Minibinder mutations against a Flavobacteriaceae WYL domain-containing protein

The target is a WYL domain-containing protein from Flavobacteriaceae.

Target sequence: MHRNLFIRSINEKLIIKLTFNSIEKGILTRNCIPFDFGPSRRFRDKSQRYHFLVLDGASGRHNLSILPIQIVKIELTEKHFSPSDFIKWKPNWFIKRNWGVYS

Starting binder sequence: MKYRVYFIQLNGDVKEKEILDVKISKDQLERLENGELVEVEPVDRYLLIEMYLYKDEEGIFAREYINGEELSKYKVLEMERIE

A model of the two together, with the target as the first chain:
């Protein structure tokens, strides 16, 4: 269920409202740009993770990579994002997307 | 030279140890030890994330930027030469 909403948000370039379980901070809700699902290059265990840019963290914007079990809810918003705002060179995505030159 | 950098996000919502392999030259290491801000190149470029290392009296830190704006901030826990 979360995967279908996540993929839709990527394809429609929608900012999402993500509710997730942070082990350190408990249940949090954040506005995010979703951008991929796959093994994180930042973790050696090659665990499949959802990757987001958090827009409204308490201490500012930041990268967030969480396991599927940590997702409580994904809600689509009516606000769009533009991939050109955060991508400057050709990405190697795990999930295919229709982002024009940034696909 | 390639280094494996172990770090933890300072401004994030989770505190997991992350790793990133970066290319660092001998000149870059000397500049880092002298307290200069040093841009390093990730071995596997995935997104446009400009990563800088710097060292002060509190330790070694990393800053990520996207389109010239600050993104994530990290404390470097360890750096290990891997090549």
């Amino acid at each position: 269920m979360h995967r279908n909403l996540f993929i839709r948000s990527i394809n429609e370039k929608l900012i999402i409202k993500l509710t997730f379980n942070s082990i350190e901070k408990g249940i949090l809700t954040r506005n995010c740009i979703p951008f991929d699902f796959g093994p994180s290059r930042r973790f050696r265990d090659k665990s499949q993770r959802y990757h987001f840019l958090v827009l409204d963290g308490a201490s500012g914007r930041h990268n967030l990579s969480i396991l599927p079990i940590q997702i409580v809810k994904i809600e689509l918003t009516e606000k769009h994002f533009s991939p050109s705002d955060f991508i400057k060179w050709k990405p190697n995505w795990f999930i295919k997307r229709n982002w024009g030159v940034y696909s | 030279m390639k280094y494996r950098v172990y770090f933890i996000q300072l401004n994030g919502d989770v505190k997991e140890k992350e790793i990133l392999d970066v290319k660092i030259s001998k000149d870059q290491l000397e500049r880092l030890e002298n307290g200069e801000l040093v841009e390093v190149e990730p071995v596997d470029r995935y997104l446009l994330i400009e990563m800088y290392l710097y060292k002060d009296e509190e330790g070694i830190f990393a800053r990520e930027y996207i389109n010239g704006e600050e993104l994530s901030k990290y404390k470097v826990l360890e750096m290990e030469r891997i090549e």

Structures and outcomes alike are computed rather than measured, so every effect on binding is a prediction.

(1) The first candidate carries Glu18Gln and Glu64Ser. Both binder glutamates form salt bridges with target Arg42; Glu18 also lies against target Phe43, and Glu64 hydrogen-bonds to target Asn63. Per the model, the pair probably impairs recognition of the target, and the starting design remains the running best. No reliable bound arrangement emerges, perhaps because Arg42 loses its acidic partners.

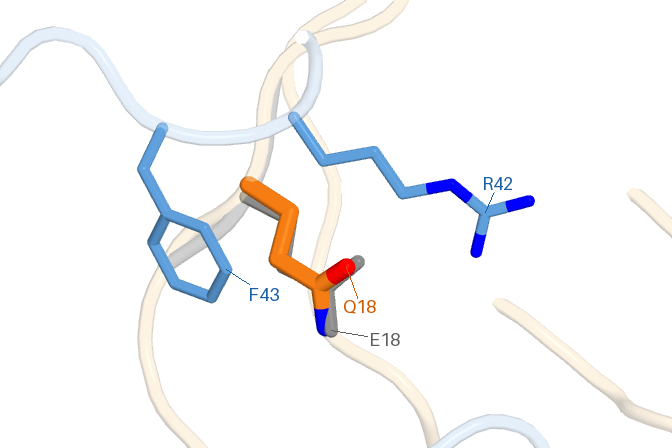
Glu18Gln near target Arg42 and Phe43, with the old side chain gray, the new one orange and target residues blue. These views use one predicted model apiece and draw its polar contacts as dashes; the discussion ignores those that don't recur across predictions.

(2) Gln9His and Arg45Gly replace a strand glutamine that touches target His62 and hydrogen-bonds to the target's Asn63 backbone, and a loop arginine resting on target Trp89. Their predicted effect is to reduce binding sharply. The binder's placement becomes uncertain, so contacts cannot show which mutation is responsible.

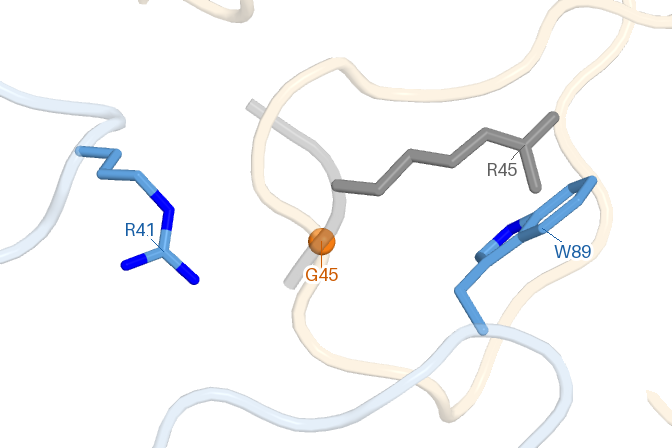
Arg45Gly with target Arg41 and Trp89.

(3) This candidate combines Val14Arg, Ile19Phe and Glu70Pro. Loop residue Val14 contacts target Leu64, Ile19 pairs backbones with target Arg42, and Glu70 grazes target Arg61. Predicted affinity improves over the running best, and all three are carried forward. Arg14 forms a salt bridge with target Glu24 and takes a hydrogen bond to the backbone of target Ser22, although it sits near the like charge of target Arg49. Phe19 keeps the pairing and extends across target Phe43 and Arg44, while the Pro70 backbone bonds to Arg61. Charge pairing and broader packing may both contribute.

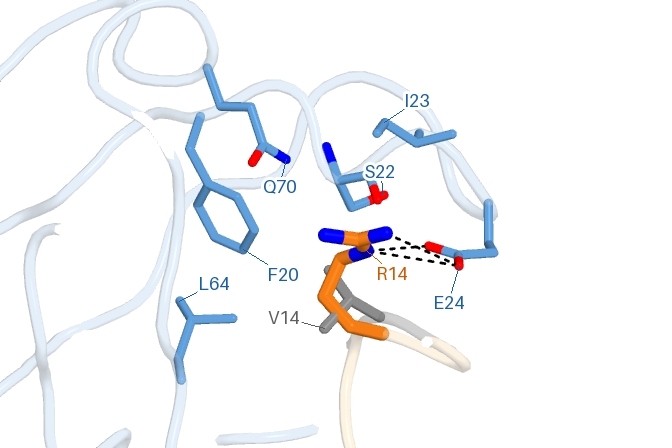
Val14Arg with target Phe20, Ser22, Ile23, Glu24, Leu64 and Gln70.

(4) Lys15Asn and Ser72Asn alter a loop lysine whose backbone bonds to target Glu24 and a strand serine bonded to the backbone of target Asn63. The pair improves modelled binding and is retained. Asn15 preserves the Glu24 contacts, and Asn72 now engages both the side chain and backbone of Asn63. The longer reach of its amide may help, though neither mutation is tested alone.

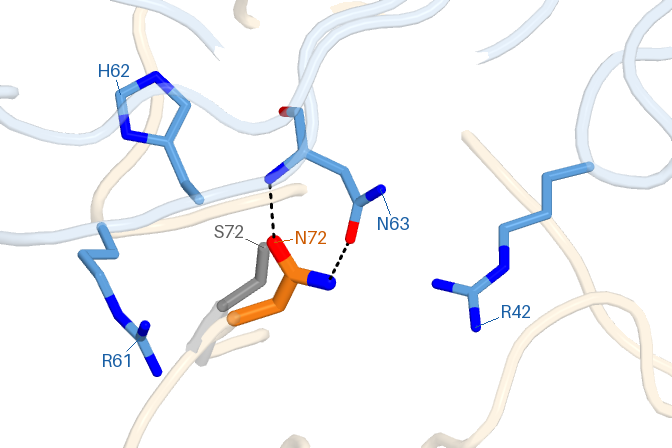
Ser72Asn with target Arg42, Arg61, His62 and Asn63.

(5) Asp13Gln changes a loop residue that sits against target Phe20 and Leu28, forms a salt bridge with target Arg30 and hydrogen-bonds to target His62. The model indicates that it probably impairs recognition severely. No dependable complex is obtained. Glutamine is longer and neutral, which suggests that this site needs a short, negatively charged side chain.

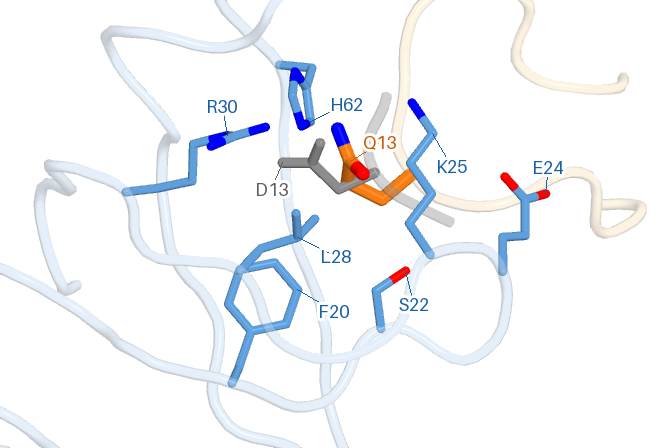
Asp13Gln among target residues including Phe20, Leu28, Arg30 and His62.

(6) Gly12Asn and Leu48Glu affect separate loops. The Gly12 backbone bonds to target Lys25, and Leu48 lies along target Ile87, Lys88 and Trp89. What the pair does, in the prediction, is greatly reduce binding. The bound geometry is unresolved. Asparagine may crowd a turn suited to glycine, or glutamate may be costly to bury against the target loop.

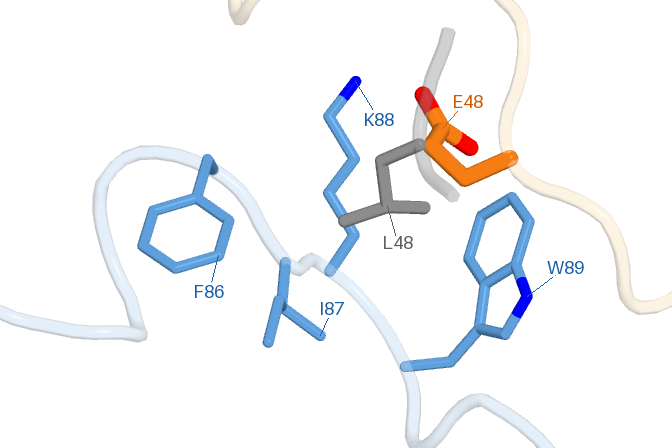
Leu48Glu laid onto the earlier design's pose, with target Phe86, Ile87, Lys88 and Trp89.

(7) Asn11Thr, Asp13Ala and Glu16Leu fall within one loop. Asn11 hydrogen-bonds to target Arg61 and His62, while Asp13 and Glu16 pair with target Arg30 and Arg49, respectively. Expected affinity declines steeply from the running best. The candidate cannot be positioned with confidence. Losing Asp13 could suffice, as in candidate 5, so little follows about the other positions.

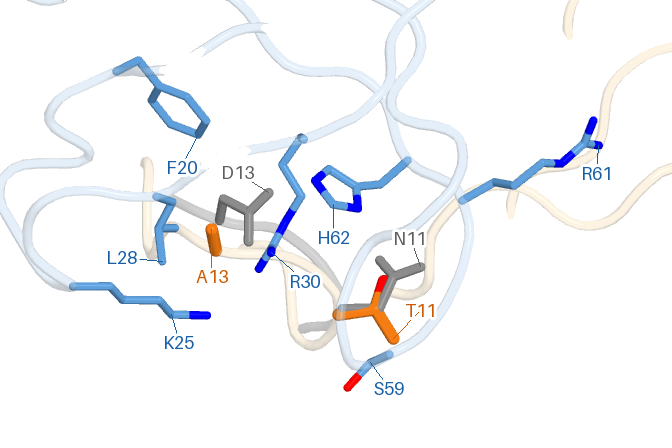
Asp13Ala and Asn11Thr laid onto the earlier design's pose, with target residues including Arg30, Ser59, Arg61 and His62.

(8) Arg14Met and Glu64Arg replace the binder's salt-bridge partners for target Glu24 and Arg42, respectively. Together they weaken computed binding greatly. Met14 turns to target Leu64 and Ile66, Arg64 only brushes target Asn63, and binder Asn11 loses its hydrogen bonds. Hydrophobic packing apparently fails to replace the charge pairs, and a positive side chain near Arg42 may add repulsion.

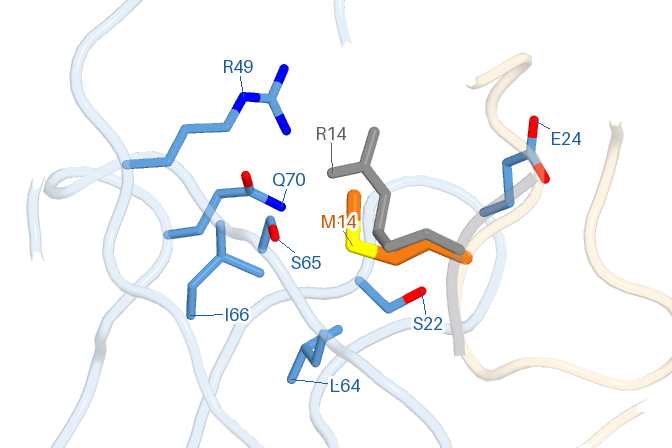
Arg14Met with target residues including Ser22, Glu24, Leu64 and Ile66.

(9) The mutations are Arg14Trp, Glu50Lys and Asn72His. Arg14 lies along target Ser22 to Glu24, Glu50 has no persistent partner, and Asn72 bonds to target Asn63. Per the model, the set probably impairs recognition by a wide margin. Trp14 settles on target Phe43 and Leu64, His72 shifts to target Ser59 and Arg61, and Lys50 remains unengaged. Binder Asn11 again loses its bonds to target Arg61 and His62, suggesting a disturbed polar network.

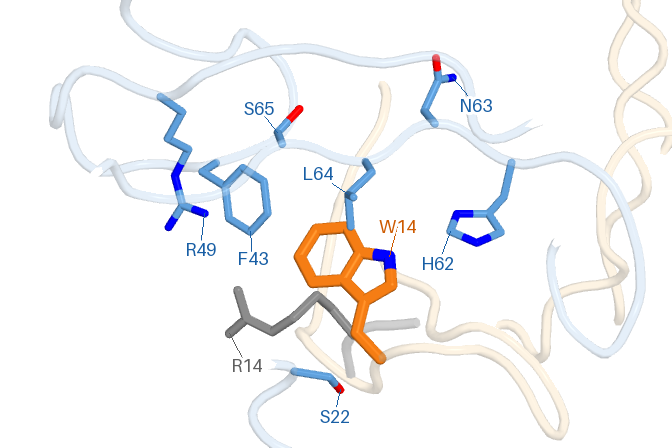
Arg14Trp with target residues including Ser22, Phe43, Arg49 and Leu64.

(10) Arg14Ile and Ile66Tyr replace the partner of target Glu24 and a strand residue resting on target Phe86. Their modelled effect is to reduce binding. Ile14 contacts target Ser22, Leu64 and Ile66, while Tyr66 hydrogen-bonds to the target backbone at Ser84, Phe86 and Ile87. These additions may be too little to offset the lost salt bridge.

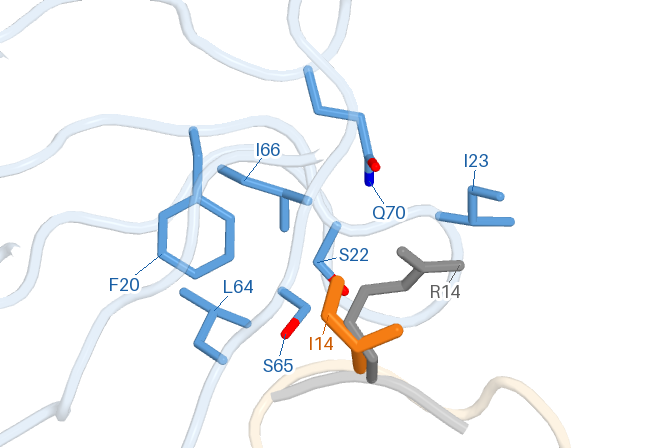
Arg14Ile with target residues including Ser22, Leu64, Ile66 and Gln70.

(11) Gln9Met alone replaces a strand residue hydrogen-bonded to the backbone of target Asn63. Predicted affinity rises above the running best, and the mutation is carried forward. Met9 gives up that bond and lies against target His62. A flexible nonpolar chain probably suits the histidine ring and costs less to remove from water than an amide.

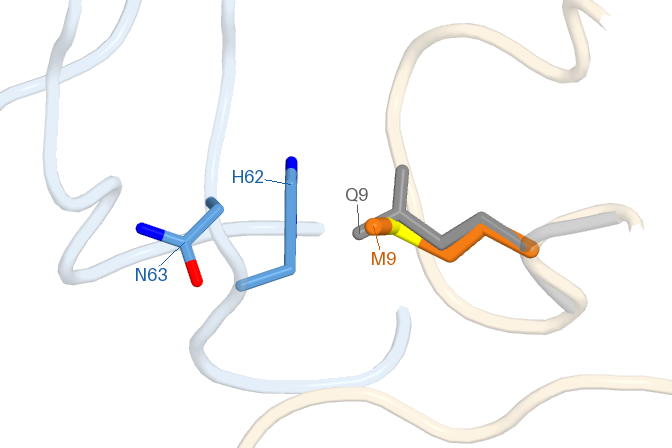
Gln9Met with target His62 and Asn63.

(12) Asp44Ile, Arg45Ser and Asn67Met are all loop mutations. Asp44 skims target Arg41, Arg45 currently has no stable contact, and Asn67 bonds to the backbone of target Asp85. The combination weakens predicted binding. Met67 touches Asp85 without that bond, positions 44 and 45 gain nothing, and binder Leu47 leaves target Phe35. Either lost interaction could explain the decline.

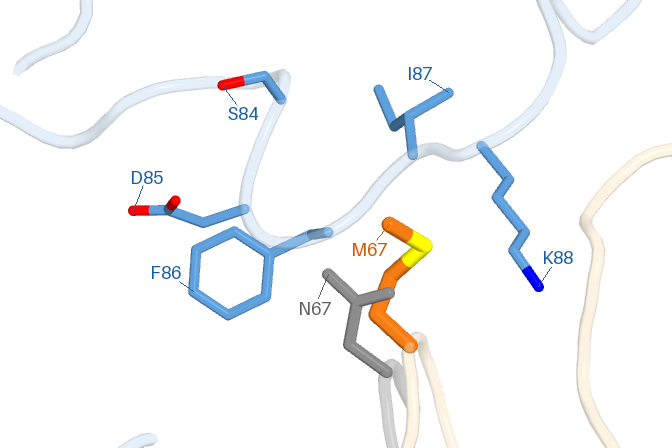
Asn67Met with target Ser84 through Lys88.

(13) Asn11His and Arg45Asp change the asparagine that touches target Ser59 and bonds to target Arg61 and His62, along with the unengaged arginine. According to the model, they probably impair recognition severely. His11 keeps only the Ser59 contact, and binder Arg14 separates from target Glu24. Asp45 gains a salt bridge with target Arg42 and a backbone bond to target Trp89, but disruption around binder position 11 seems to outweigh them.

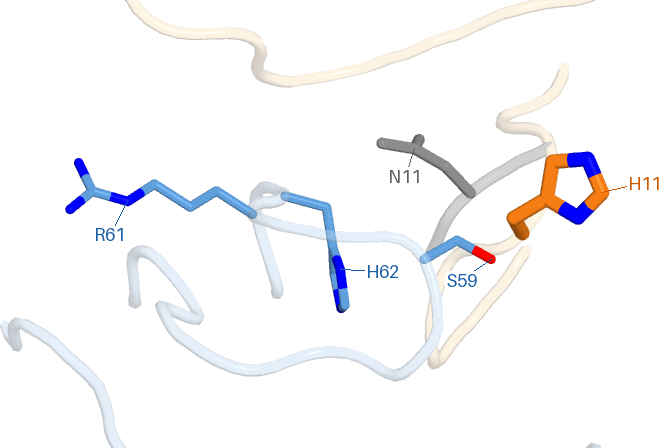
Asn11His with target Ser59, Arg61 and His62.

(14) Asn15Gln and Tyr74Asp alter a loop residue set against target Glu24 and a strand tyrosine hydrogen-bonded to target Arg42. The expected effect is a large reduction in binding. Gln15 retains the backbone bond to Glu24 but loses the packing, and Asp74 makes no lasting contact. Despite its complementary charge, aspartate may be too short to reach Arg42.

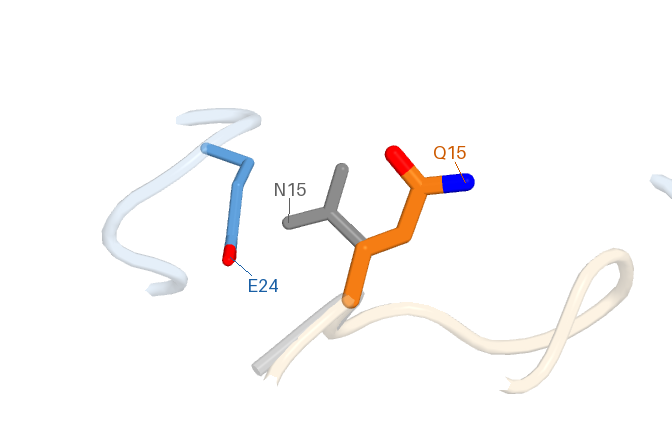
Asn15Gln with target Glu24.

(15) Glu18Asp shortens a strand residue lying across target Arg42 and Phe43, and Asp44Asn neutralizes one at the edge of target Arg41. Computed affinity falls far below the running best. Asp18 reaches only Phe43, Asn44 has no steady partner, and binder Arg14 and Glu16 lose some of their former packing. The length of Glu18 may help seat the adjoining loop, although the lost charge at position 44 could also matter.

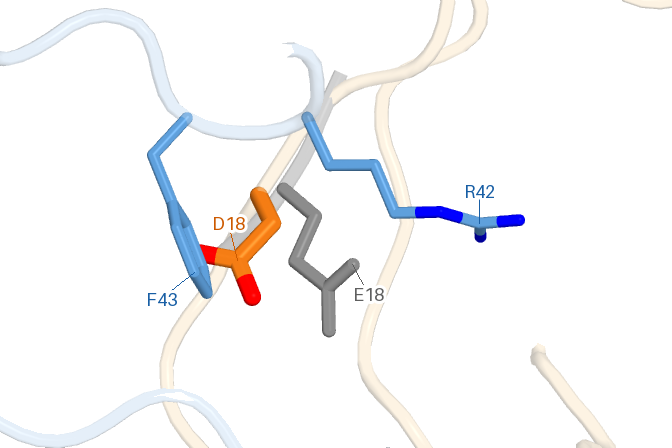
Glu18Asp with target Arg42 and Phe43.

(16) This candidate carries Phe19Glu, Arg45Trp and Tyr46Leu. Phe19 covers target Arg42 to Arg44, Arg45 lacks a regular partner, and Tyr46 meets target Trp93. Per the model, recognition probably stays about the same, and the running best is unchanged. Glu19 keeps the backbone pairing with Arg42 and adds a salt bridge to Arg44. Trp45 finds no stable contact, and Leu46 merely grazes target Phe35 and Pro91. The new charge pair may balance the lost aromatic packing.

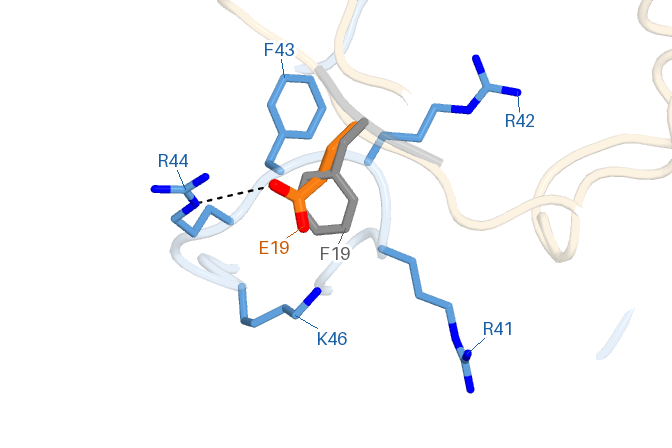
Phe19Glu with target Arg41 through Arg44 and Lys46.

(17) Leu48Pro and Tyr74Gln replace a loop leucine touching target Lys88 and the tyrosine bonded to target Arg42. What they do, in the model, is sharply reduce binding. No trustworthy placement results. Proline restricts the backbone and lacks an amide hydrogen, while glutamine may fall short of Arg42; either could contribute.

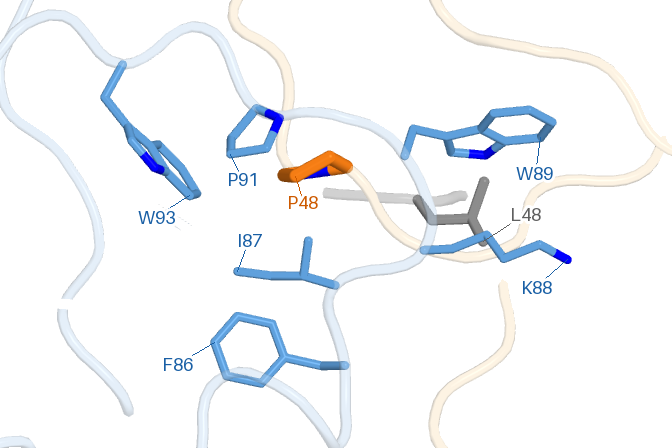
Leu48Pro with target Phe86 through Trp89, Pro91 and Trp93.

(18) Phe7Met and Leu48Gly change a strand residue in marginal contact with target Arg42 and the leucine resting on target Lys88. Predicted affinity improves over the running best, and both are kept. Met7 stays peripheral. Gly48 pairs backbones with target Phe86, while binder Leu47 does so with target Lys88 and Trp89 and nestles against target Trp93. Removing the side chain plausibly lets the main chains approach, though a contribution from Met7 is not excluded.

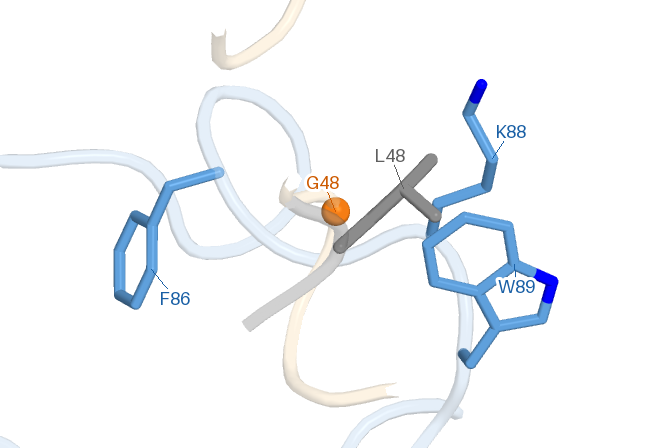
Leu48Gly with target Phe86, Lys88 and Trp89.

(19) Phe19Asn removes the ring spanning target Arg42, Phe43 and Arg44. It has essentially no effect on predicted binding and is not adopted. Asn19 packs only against Arg44 but preserves the backbone bond to Arg42, suggesting that the main chain matters more here than the side chain.

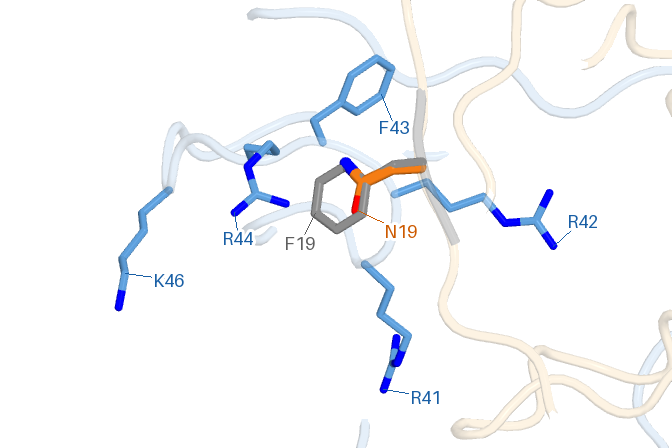
Phe19Asn with target Arg41 through Arg44 and Lys46.

The overall best is candidate 18, which carries Phe7Met, Gln9Met, Val14Arg, Lys15Asn, Ile19Phe, Leu48Gly, Glu70Pro and Ser72Asn. It is predicted to bind far better than the starting design, with a confidently modelled interface.

Final binder sequence: MKYRVYMIMLNGDRNEKEFLDVKISKDQLERLENGELVEVEPVDRYLGIEMYLYKDEEGIFAREYINGEPLNKYKVLEMERIE

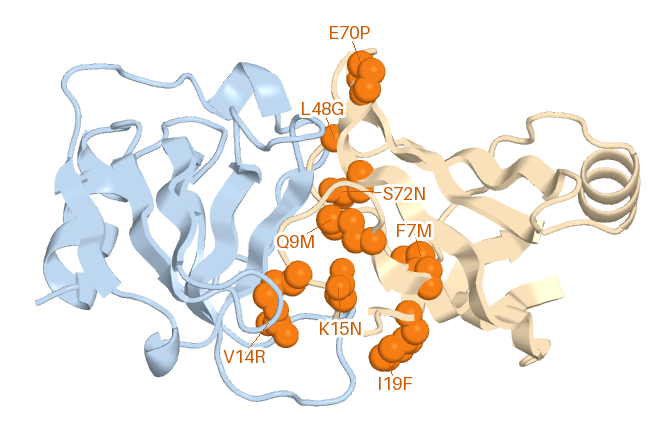
The whole final complex, with the target pale blue, the binder pale orange and side chains that differ from the start as orange spheres.

The predictions favor a binder whose loop at positions 11 to 16 matches the target's polar groups. The clearest requirement is Asp13, a short acid that engages target Arg30 and His62. Combined mutations also support Asn11 beside target Arg61 and Arg14 opposite target Glu24. On the binder strands, flexible, nonpolar Met9 suits target His62, and the Asn72 amide appears to suit target Asn63.

Around target Arg42, the favored design keeps long acidic or hydrogen-bonding side chains at binder Glu18, Glu64 and Tyr74. Binder position 19 supplies backbone pairing and accommodates phenylalanine, asparagine or, alongside other mutations, glutamate. The target loop from Phe86 to Trp89 appears to prefer a close backbone approach, provided by binder Leu47 and Gly48.

Above all, the predictions argue against replacing binder Asp13. With less certainty, because these mutations come in combinations, they disfavor hydrophobic residues at binder position 14, replacement of Asn11 or Gly12, shorter or uncharged residues at 18, loss of the acid at 64, smaller polar residues at 74, and glutamate or proline at 48.